# Nanobody mutations against phosphoribosyl-ATP diphosphatase

Target, phosphoribosyl-ATP diphosphatase: MGMFEDVGAFHRKFGLDRSDAGPPKLLSEGDSKFRFDFMMEELLEYKLAVEEGSLQKAADALLDLVYVALGTGHMMGLPWGELWDTVQRANMAKERATGGDDDRSKRKNSLDVVKPAGWKPPDADQRAILNRRIAWWYDEMNAGKPVGDHDGR

Starting nanobody, numbered sequentially: QVQLQESGGGLVQPGGSLRLSCAASGRISRNYDPSWFRQAPGKEREFVAVAYVIPGEKFYADSVQGRFTVSRDDAKNTVYLQMNSLKPEDTAVYYCAILLIGPGEKNKFYWGQGTQVTVSS

This is the structural model for those sequences.
Amino acid sequence: MGMFEDVGAFHRKFGLDRSDAGPPKLLSEGDSKFRFDFMMEELLEYKLAVEEGSLQKAADALLDLVYVALGTGHMMGLPWGELWDTVQRANMAKERATGGDDDRSKRKNSLDVVKPAGWKPPDADQRAILNRRIAWWYDEMNAGKPVGDHDGR
Amino acid sequence: QVQLQESGGGLVQPGGSLRLSCAASGRISRNYDPSWFRQAPGKEREFVAVAYVIPGEKFYADSVQGRFTVSRDDAKNTVYLQMNSLKPEDTAVYYCAILLIGPGEKNKFYWGQGTQVTVSS
Repeated sequence: MGMFEDVGAFHRKFGLDRSDAGPPKLLSEGDSKFRFDFMMEELLEYKLAVEEGSLQKAADALLDLVYVALGTGHMMGLPWGELWDTVQRANMAKERATGGDDDRSKRKNSLDVVKPAGWKPPDADQRAILNRRIAWWYDEMNAGKPVGDHDGR
Repeated sequence: QVQLQESGGGLVQPGGSLRLSCAASGRISRNYDPSWFRQAPGKEREFVAVAYVIPGEKFYADSVQGRFTVSRDDAKNTVYLQMNSLKPEDTAVYYCAILLIGPGEKNKFYWGQGTQVTVSS
């Protein structure tokens, strides 16, 4: 059972489940602002916990931030697992910088990662995944079948 | 409450182009996403394209990706489907549709009457 599925269960428990409302889509302007503010508060709590020297509070803030981000993706109806795989593929294709002076290193750090020649960003794969999911949703609704909850399995 | 009128269909040779229009009458809120469907003889009606109002992104069935372009003119309440590189398998009646999401009536579509597109050599 993954973290995205756990967040889905939380949403269902409290009637916050938006995954059956329509295809993958941005939230309303108001909901988008609310989720942004929520994530910003958790990020601030992480910063404050670090300044305070509290490992427990920093860990909690990070967990809360991840929980809110996953919840936002769930509300948007995202095929999370497929999208995550595109990011993981792109990140795992990066290479360690050869040194802090490596021109490809944005942070100029020997522990930074860089994009080798031929590296492919996840953008095209993500667009294809979203397009297929949206097209599938529209086809199913045209057939008169209600679209169920589709966790990012 | 919303009426949709398609136009622009016709007979075209393979490789040709057509532009379909869909004029909406009545007040359309910002909570609609216009779309195109098509139905070939003896087949189920199938999704072709959707133009999200927010954020203005567009999505397509795999069979038309790269050949068809959906667009909107909000000032005229009109949606277009530019169809390029047409193939005989694109022959169908094309329908404009508007999806509304509202309380108690999930995912309700409003349909136009359709316009015939025939691609034949």

All structures and outcomes described here were predicted by computation, and none was measured.

## 1. V50E and F59M

The first variant changed two CDR2 residues of the starting design, which served as the incumbent. Val50 had packed against target Tyr138, and Phe59 against target Asn131 and Ile134. Together, V50E and F59M were predicted to impair binding severely, and no reliable binding mode emerged. Burying a charge against tyrosine could have been costly, as could trading a rigid ring for flexible methionine.

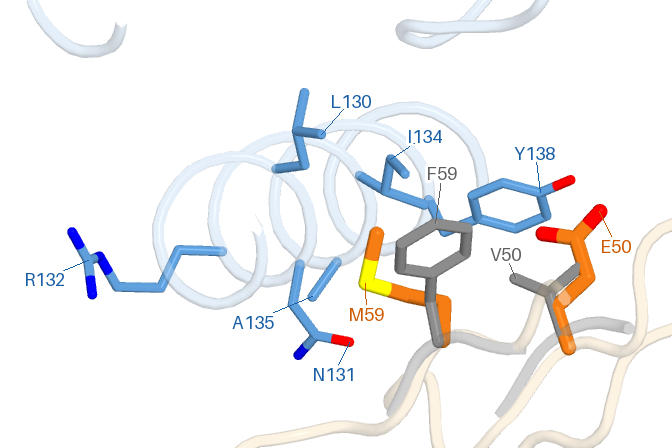
V50E and F59M overlaid on the earlier pose near target Asn131, Ile134, Ala135 and Tyr138, with old side chains gray, new ones orange and target residues blue. Throughout, dashed lines are the polar contacts of just the one model drawn; the text follows the consensus of the predictions, so the two can differ.

## 2. D33S and P55N

In CDR1, Asp33 formed a salt bridge with target Lys25, while Pro55 in CDR2 rested on target Leu26. The variant carrying D33S and P55N scored far below the incumbent. The calculation could not place it with confidence. Serine cannot pair charges with lysine, and polar asparagine is a poor partner for leucine, so either mutation might have been responsible.

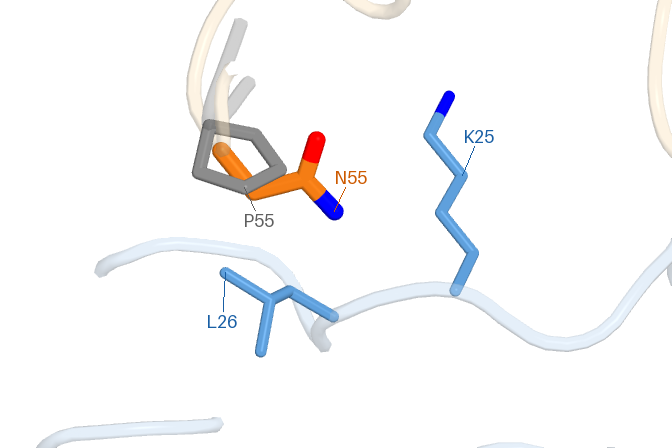
P55N overlaid on the earlier pose beside target Lys25 and Leu26.

## 3. P55G and K108Y

P55G removed the proline ring that lay against target Leu26, and K108Y replaced a CDR3 lysine with no persistent target contact. This variant was predicted to bind far better and became the incumbent.

Gly55 only grazed Leu26, but the neighboring binder residue, Ile54, now packed against it. Tyr108 made no lasting contact, and binder Leu99 lost its contact with target Tyr138. Glycine permits backbone angles that proline forbids and may have let CDR2 settle with Ile54 against the target, although this comparison did not separate the two mutations.

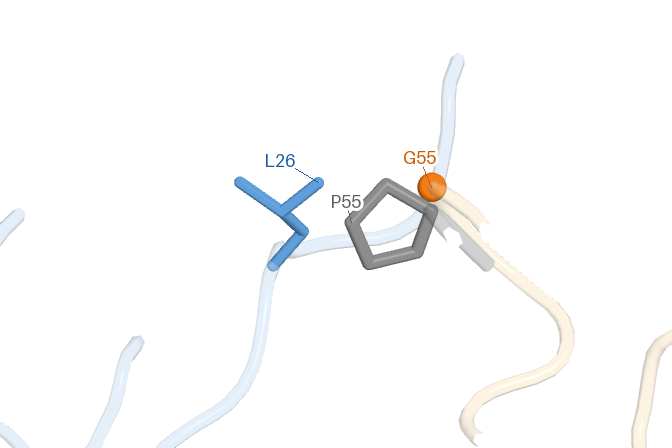
P55G beside target Leu26.

## 4. F109Y

Phe109 in CDR3 lay against Tyr138, Met141 and Asn142 on a target helix. Adding a hydroxyl through F109Y was expected to hurt binding, so the incumbent stayed. Tyr109 kept only the Met141 contact. The hydroxyl probably needed space or a hydrogen-bond partner that the site did not offer, shifting the ring.

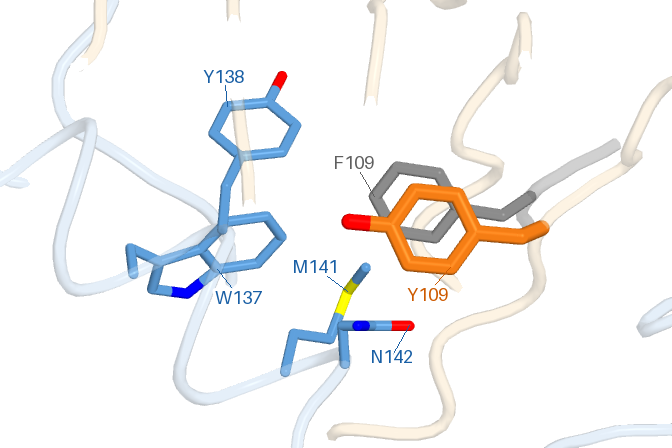
F109Y near target Trp137, Tyr138, Met141 and Asn142.

## 5. G55A and F59L

G55A added a methyl group where the binder skimmed target Leu26, and F59L replaced the ring lying on target Asn131 and Ile134. The calculation strongly disfavored the pair and gave no dependable pose. Alanine may have restricted the loop, or leucine may have covered the helix less well than a flat ring.

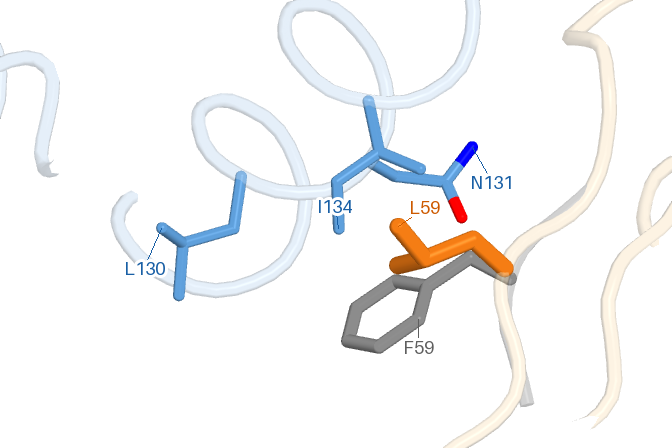
F59L overlaid on the earlier pose near target Leu130, Asn131 and Ile134.

## 6. I54K

I54K put a positive charge in place of the CDR2 isoleucine that packed on target Leu26. Predicted binding was far worse, and the position of the nanobody became uncertain. As the only mutation, it suggested that this contact depended on a nonpolar side chain, since lysine is more flexible and costly to withdraw from water.

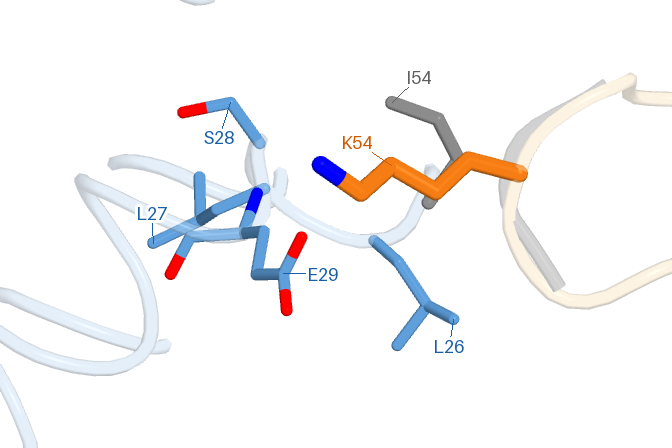
I54K overlaid on the earlier pose along target Leu26, Leu27, Ser28 and Glu29.

## 7. Y52F

Tyr52 in CDR2 hydrogen-bonded to the backbone of target Pro24 and packed against Pro24, Lys25 and Ile134. Y52F, which removed only its hydroxyl, scored far below the incumbent. No convincing complex was obtained. Because the ring remained, the likeliest cause was the loss of the hydrogen bond to the target loop.

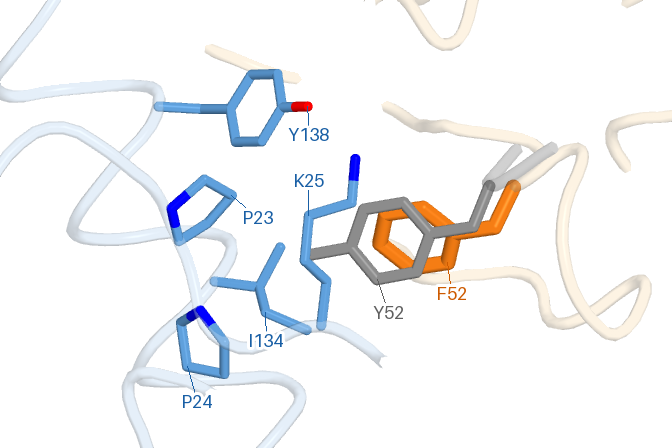
Y52F overlaid on the earlier pose near target Pro23, Pro24, Lys25, Ile134 and Tyr138.

## 8. E105K

Glu105 in CDR3 lay against target Arg18, and E105K reversed its charge. The mutation was predicted to improve binding, and this variant became the incumbent, carrying P55G and K108Y with it.

Lys105 had no persistent target contact, and a salt bridge between binder Glu57 and target Arg127 disappeared. These contact changes did not explain the gain.

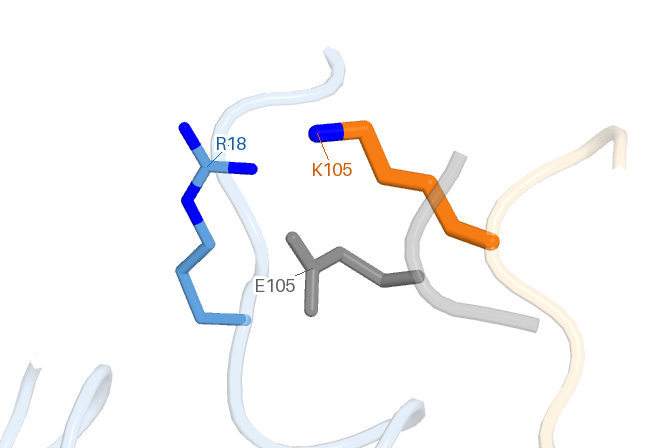
E105K with target Arg18.

## 9. Y52Q and I54L

Y52Q replaced the tyrosine that hydrogen-bonded to target Pro24 and packed on Pro24, Lys25 and Ile134. I54L reshaped the side chain that now touched both Leu26 and Ser28 of the target. The variant was predicted to bind worse and was set aside.

Gln52 preserved the backbone hydrogen bond but packed only on Lys25, while Leu54 retained Leu26 and lost Ser28. Reduced packing at either position could account for the decline. Alongside Y52F, this suggested that tyrosine served through both its hydroxyl and its ring.

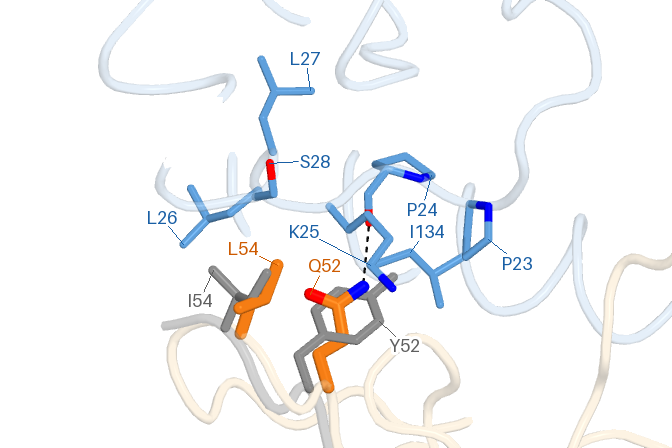
Y52Q and I54L near target Pro24, Lys25, Leu26, Ser28 and Ile134.

## 10. G55P and K105E

G55P and K105E restored two starting residues, leaving K108Y as the only difference from the original nanobody. Gly55 had brushed target Leu26, and Lys105 had no stable partner. The double reversion was strongly disfavored by the calculation, which found no trustworthy pose.

Tyr108 therefore appeared insufficient on its own. Variant 3 had held a pose and differed from this one only in having Gly55, which pointed to glycine as important to the earlier gain.

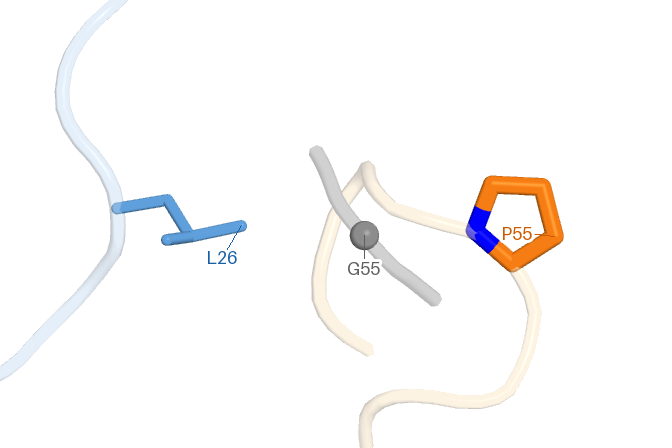
G55P overlaid on the earlier pose beside target Leu26.

## 11. G55L

G55L introduced a large nonpolar side chain where glycine scarcely reached target Leu26. It was expected to hurt binding greatly, and the variant could not be docked with confidence. Although two leucines can pack well together, this position probably needed the small size or backbone freedom of glycine more than an added contact.

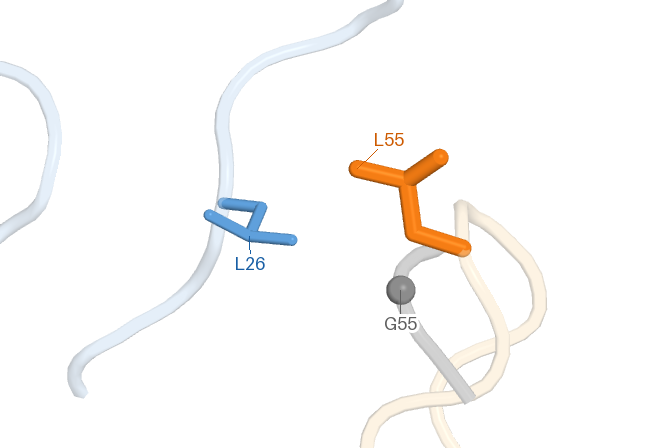
G55L beside target Leu26.

## 12. D33I and I54L

D33I removed the binder's charge partner for target Lys25, and I54L altered the residue lying on target Leu26 and Ser28. This combination scored far below the incumbent and yielded no settled binding mode. Leu54 had been compatible with a pose in variant 9, so suspicion fell mainly on the lost salt bridge, though Asp33 was never mutated alone.

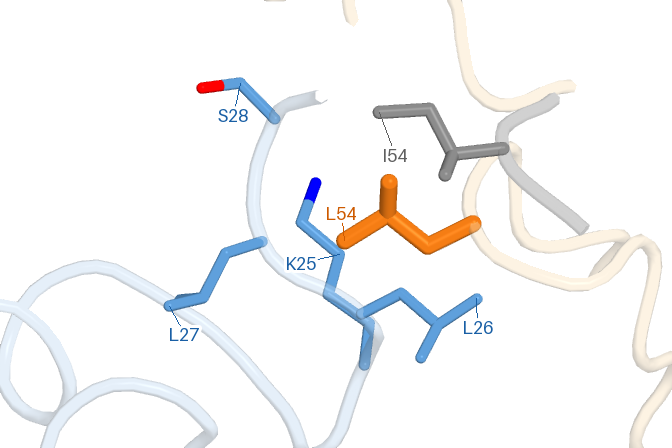
I54L overlaid on the earlier pose along target Lys25, Leu26, Leu27 and Ser28.

## 13. G55S and F109S

Serine replaced both Gly55, at the edge of target Leu26, and Phe109, which covered target Tyr138, Met141 and Asn142. G55S with F109S was predicted to impair binding sharply. The placement of the nanobody was unreliable. Serine was probably too small and polar to substitute for the ring, and it may also have constrained the loop at position 55.

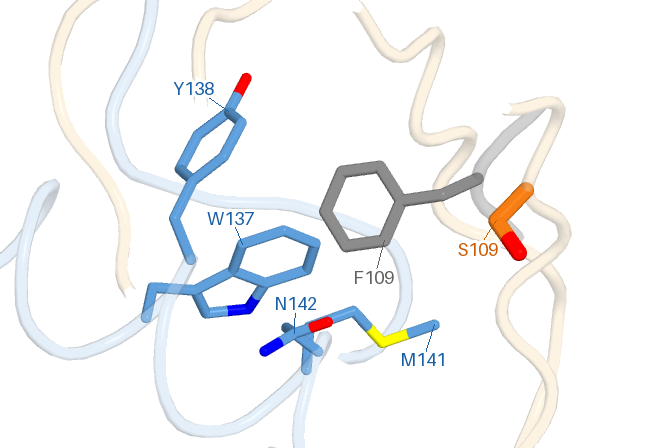
F109S overlaid on the earlier pose near target Trp137, Tyr138, Met141 and Asn142.

## 14. Y52H and L99F

Y52H placed a smaller ring where tyrosine engaged target Pro24, Lys25 and Ile134. L99F enlarged the CDR3 residue that packed on target Pro23 and Trp137. The variant was predicted to bind far worse.

His52 touched only Lys25 and made no hydrogen bond to Pro24, while Phe99 kept Trp137 but lost Pro23. Binder Ser35 also lost contact with target Tyr138, as did binder Asn107 with target Trp137. Histidine may have been too short to reach the backbone, and the bulkier phenylalanine may have pushed its neighbors away from the helix.

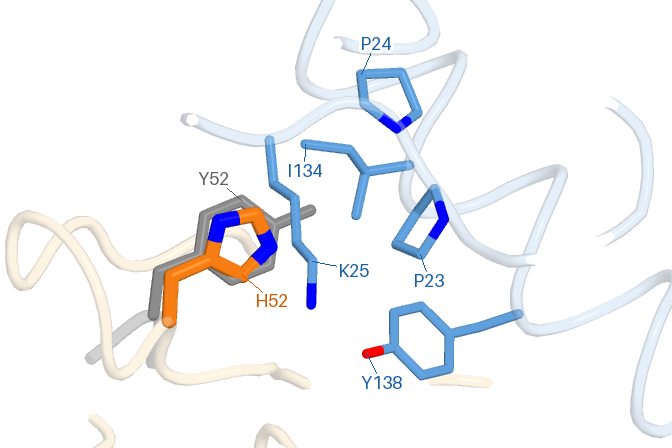
Y52H near target Pro23, Pro24, Lys25, Ile134 and Tyr138.

## 15. F59G and F109S

F59G removed the ring on target Asn131 and Ile134, and F109S removed the ring on target Tyr138, Met141 and Asn142. The calculation heavily disfavored this variant and produced no credible complex. Stripping aromatic packing from both ends of this helical stretch probably left too little nonpolar surface to bury, although the share of each mutation was unknown.

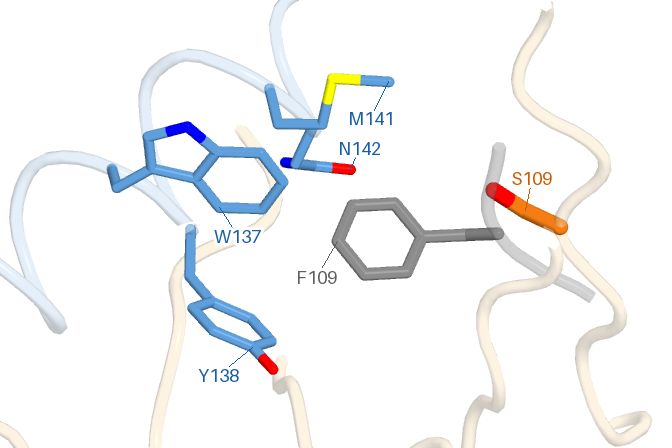
F109S overlaid on the earlier pose beside target Trp137, Tyr138, Met141 and Asn142.

## The resulting design

Variant 8, carrying P55G, E105K and K108Y, was the best overall. It was predicted to bind far better than the starting nanobody, with moderate confidence in the modelled interface.

Final sequence: QVQLQESGGGLVQPGGSLRLSCAASGRISRNYDPSWFRQAPGKEREFVAVAYVIGGEKFYADSVQGRFTVSRDDAKNTVYLQMNSLKPEDTAVYYCAILLIGPGKKNYFYWGQGTQVTVSS

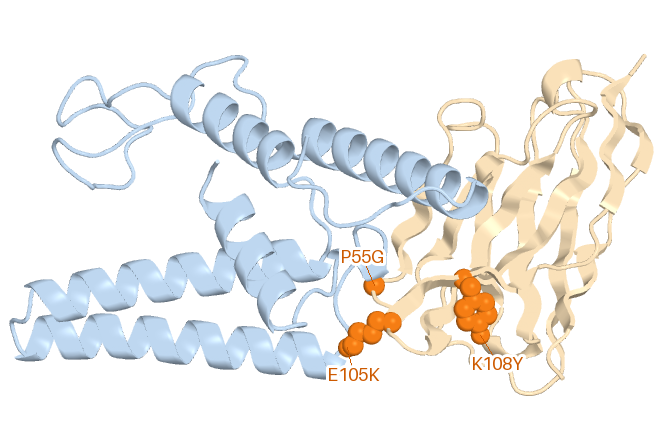
The final complex, with the target pale blue, the binder pale orange and side chains that differ from the start as orange spheres.

## What the predictions favored

On the target helix from Asn131 to Asn142, the predictions favored nonpolar, largely aromatic packing. Binder Phe59 covered Asn131 and Ile134, Leu99 met Trp137, and Phe37, Phe47, Val50 and Phe109 gathered around Tyr138. Phenylalanine was preferred even to tyrosine at 109, whereas positions 50, 59 and 99 were changed only in pairs of mutations. Framework residues Arg45, Phe47 and Tyr60, never varied, hydrogen-bonded to target Asn142, Asp139 and Asn131, respectively.

Along the target loop from Pro23 to Ser28, the predictions favored an acidic residue at binder position 33 opposite Lys25, tyrosine at 52 to supply both packing and a hydrogen bond to Pro24, and isoleucine at 54 against Leu26. Glycine was preferred at 55, apparently for the fit it allowed the loop. Lys105 was favored for unclear reasons, and Tyr108 had no demonstrated benefit of its own.

The changes to avoid, by these predictions, were a side chain at 55, lysine at 54, loss of the hydroxyl at 52 and addition of one at 109. Variants that removed Asp33 or the ring of Phe59 were also consistently disfavored.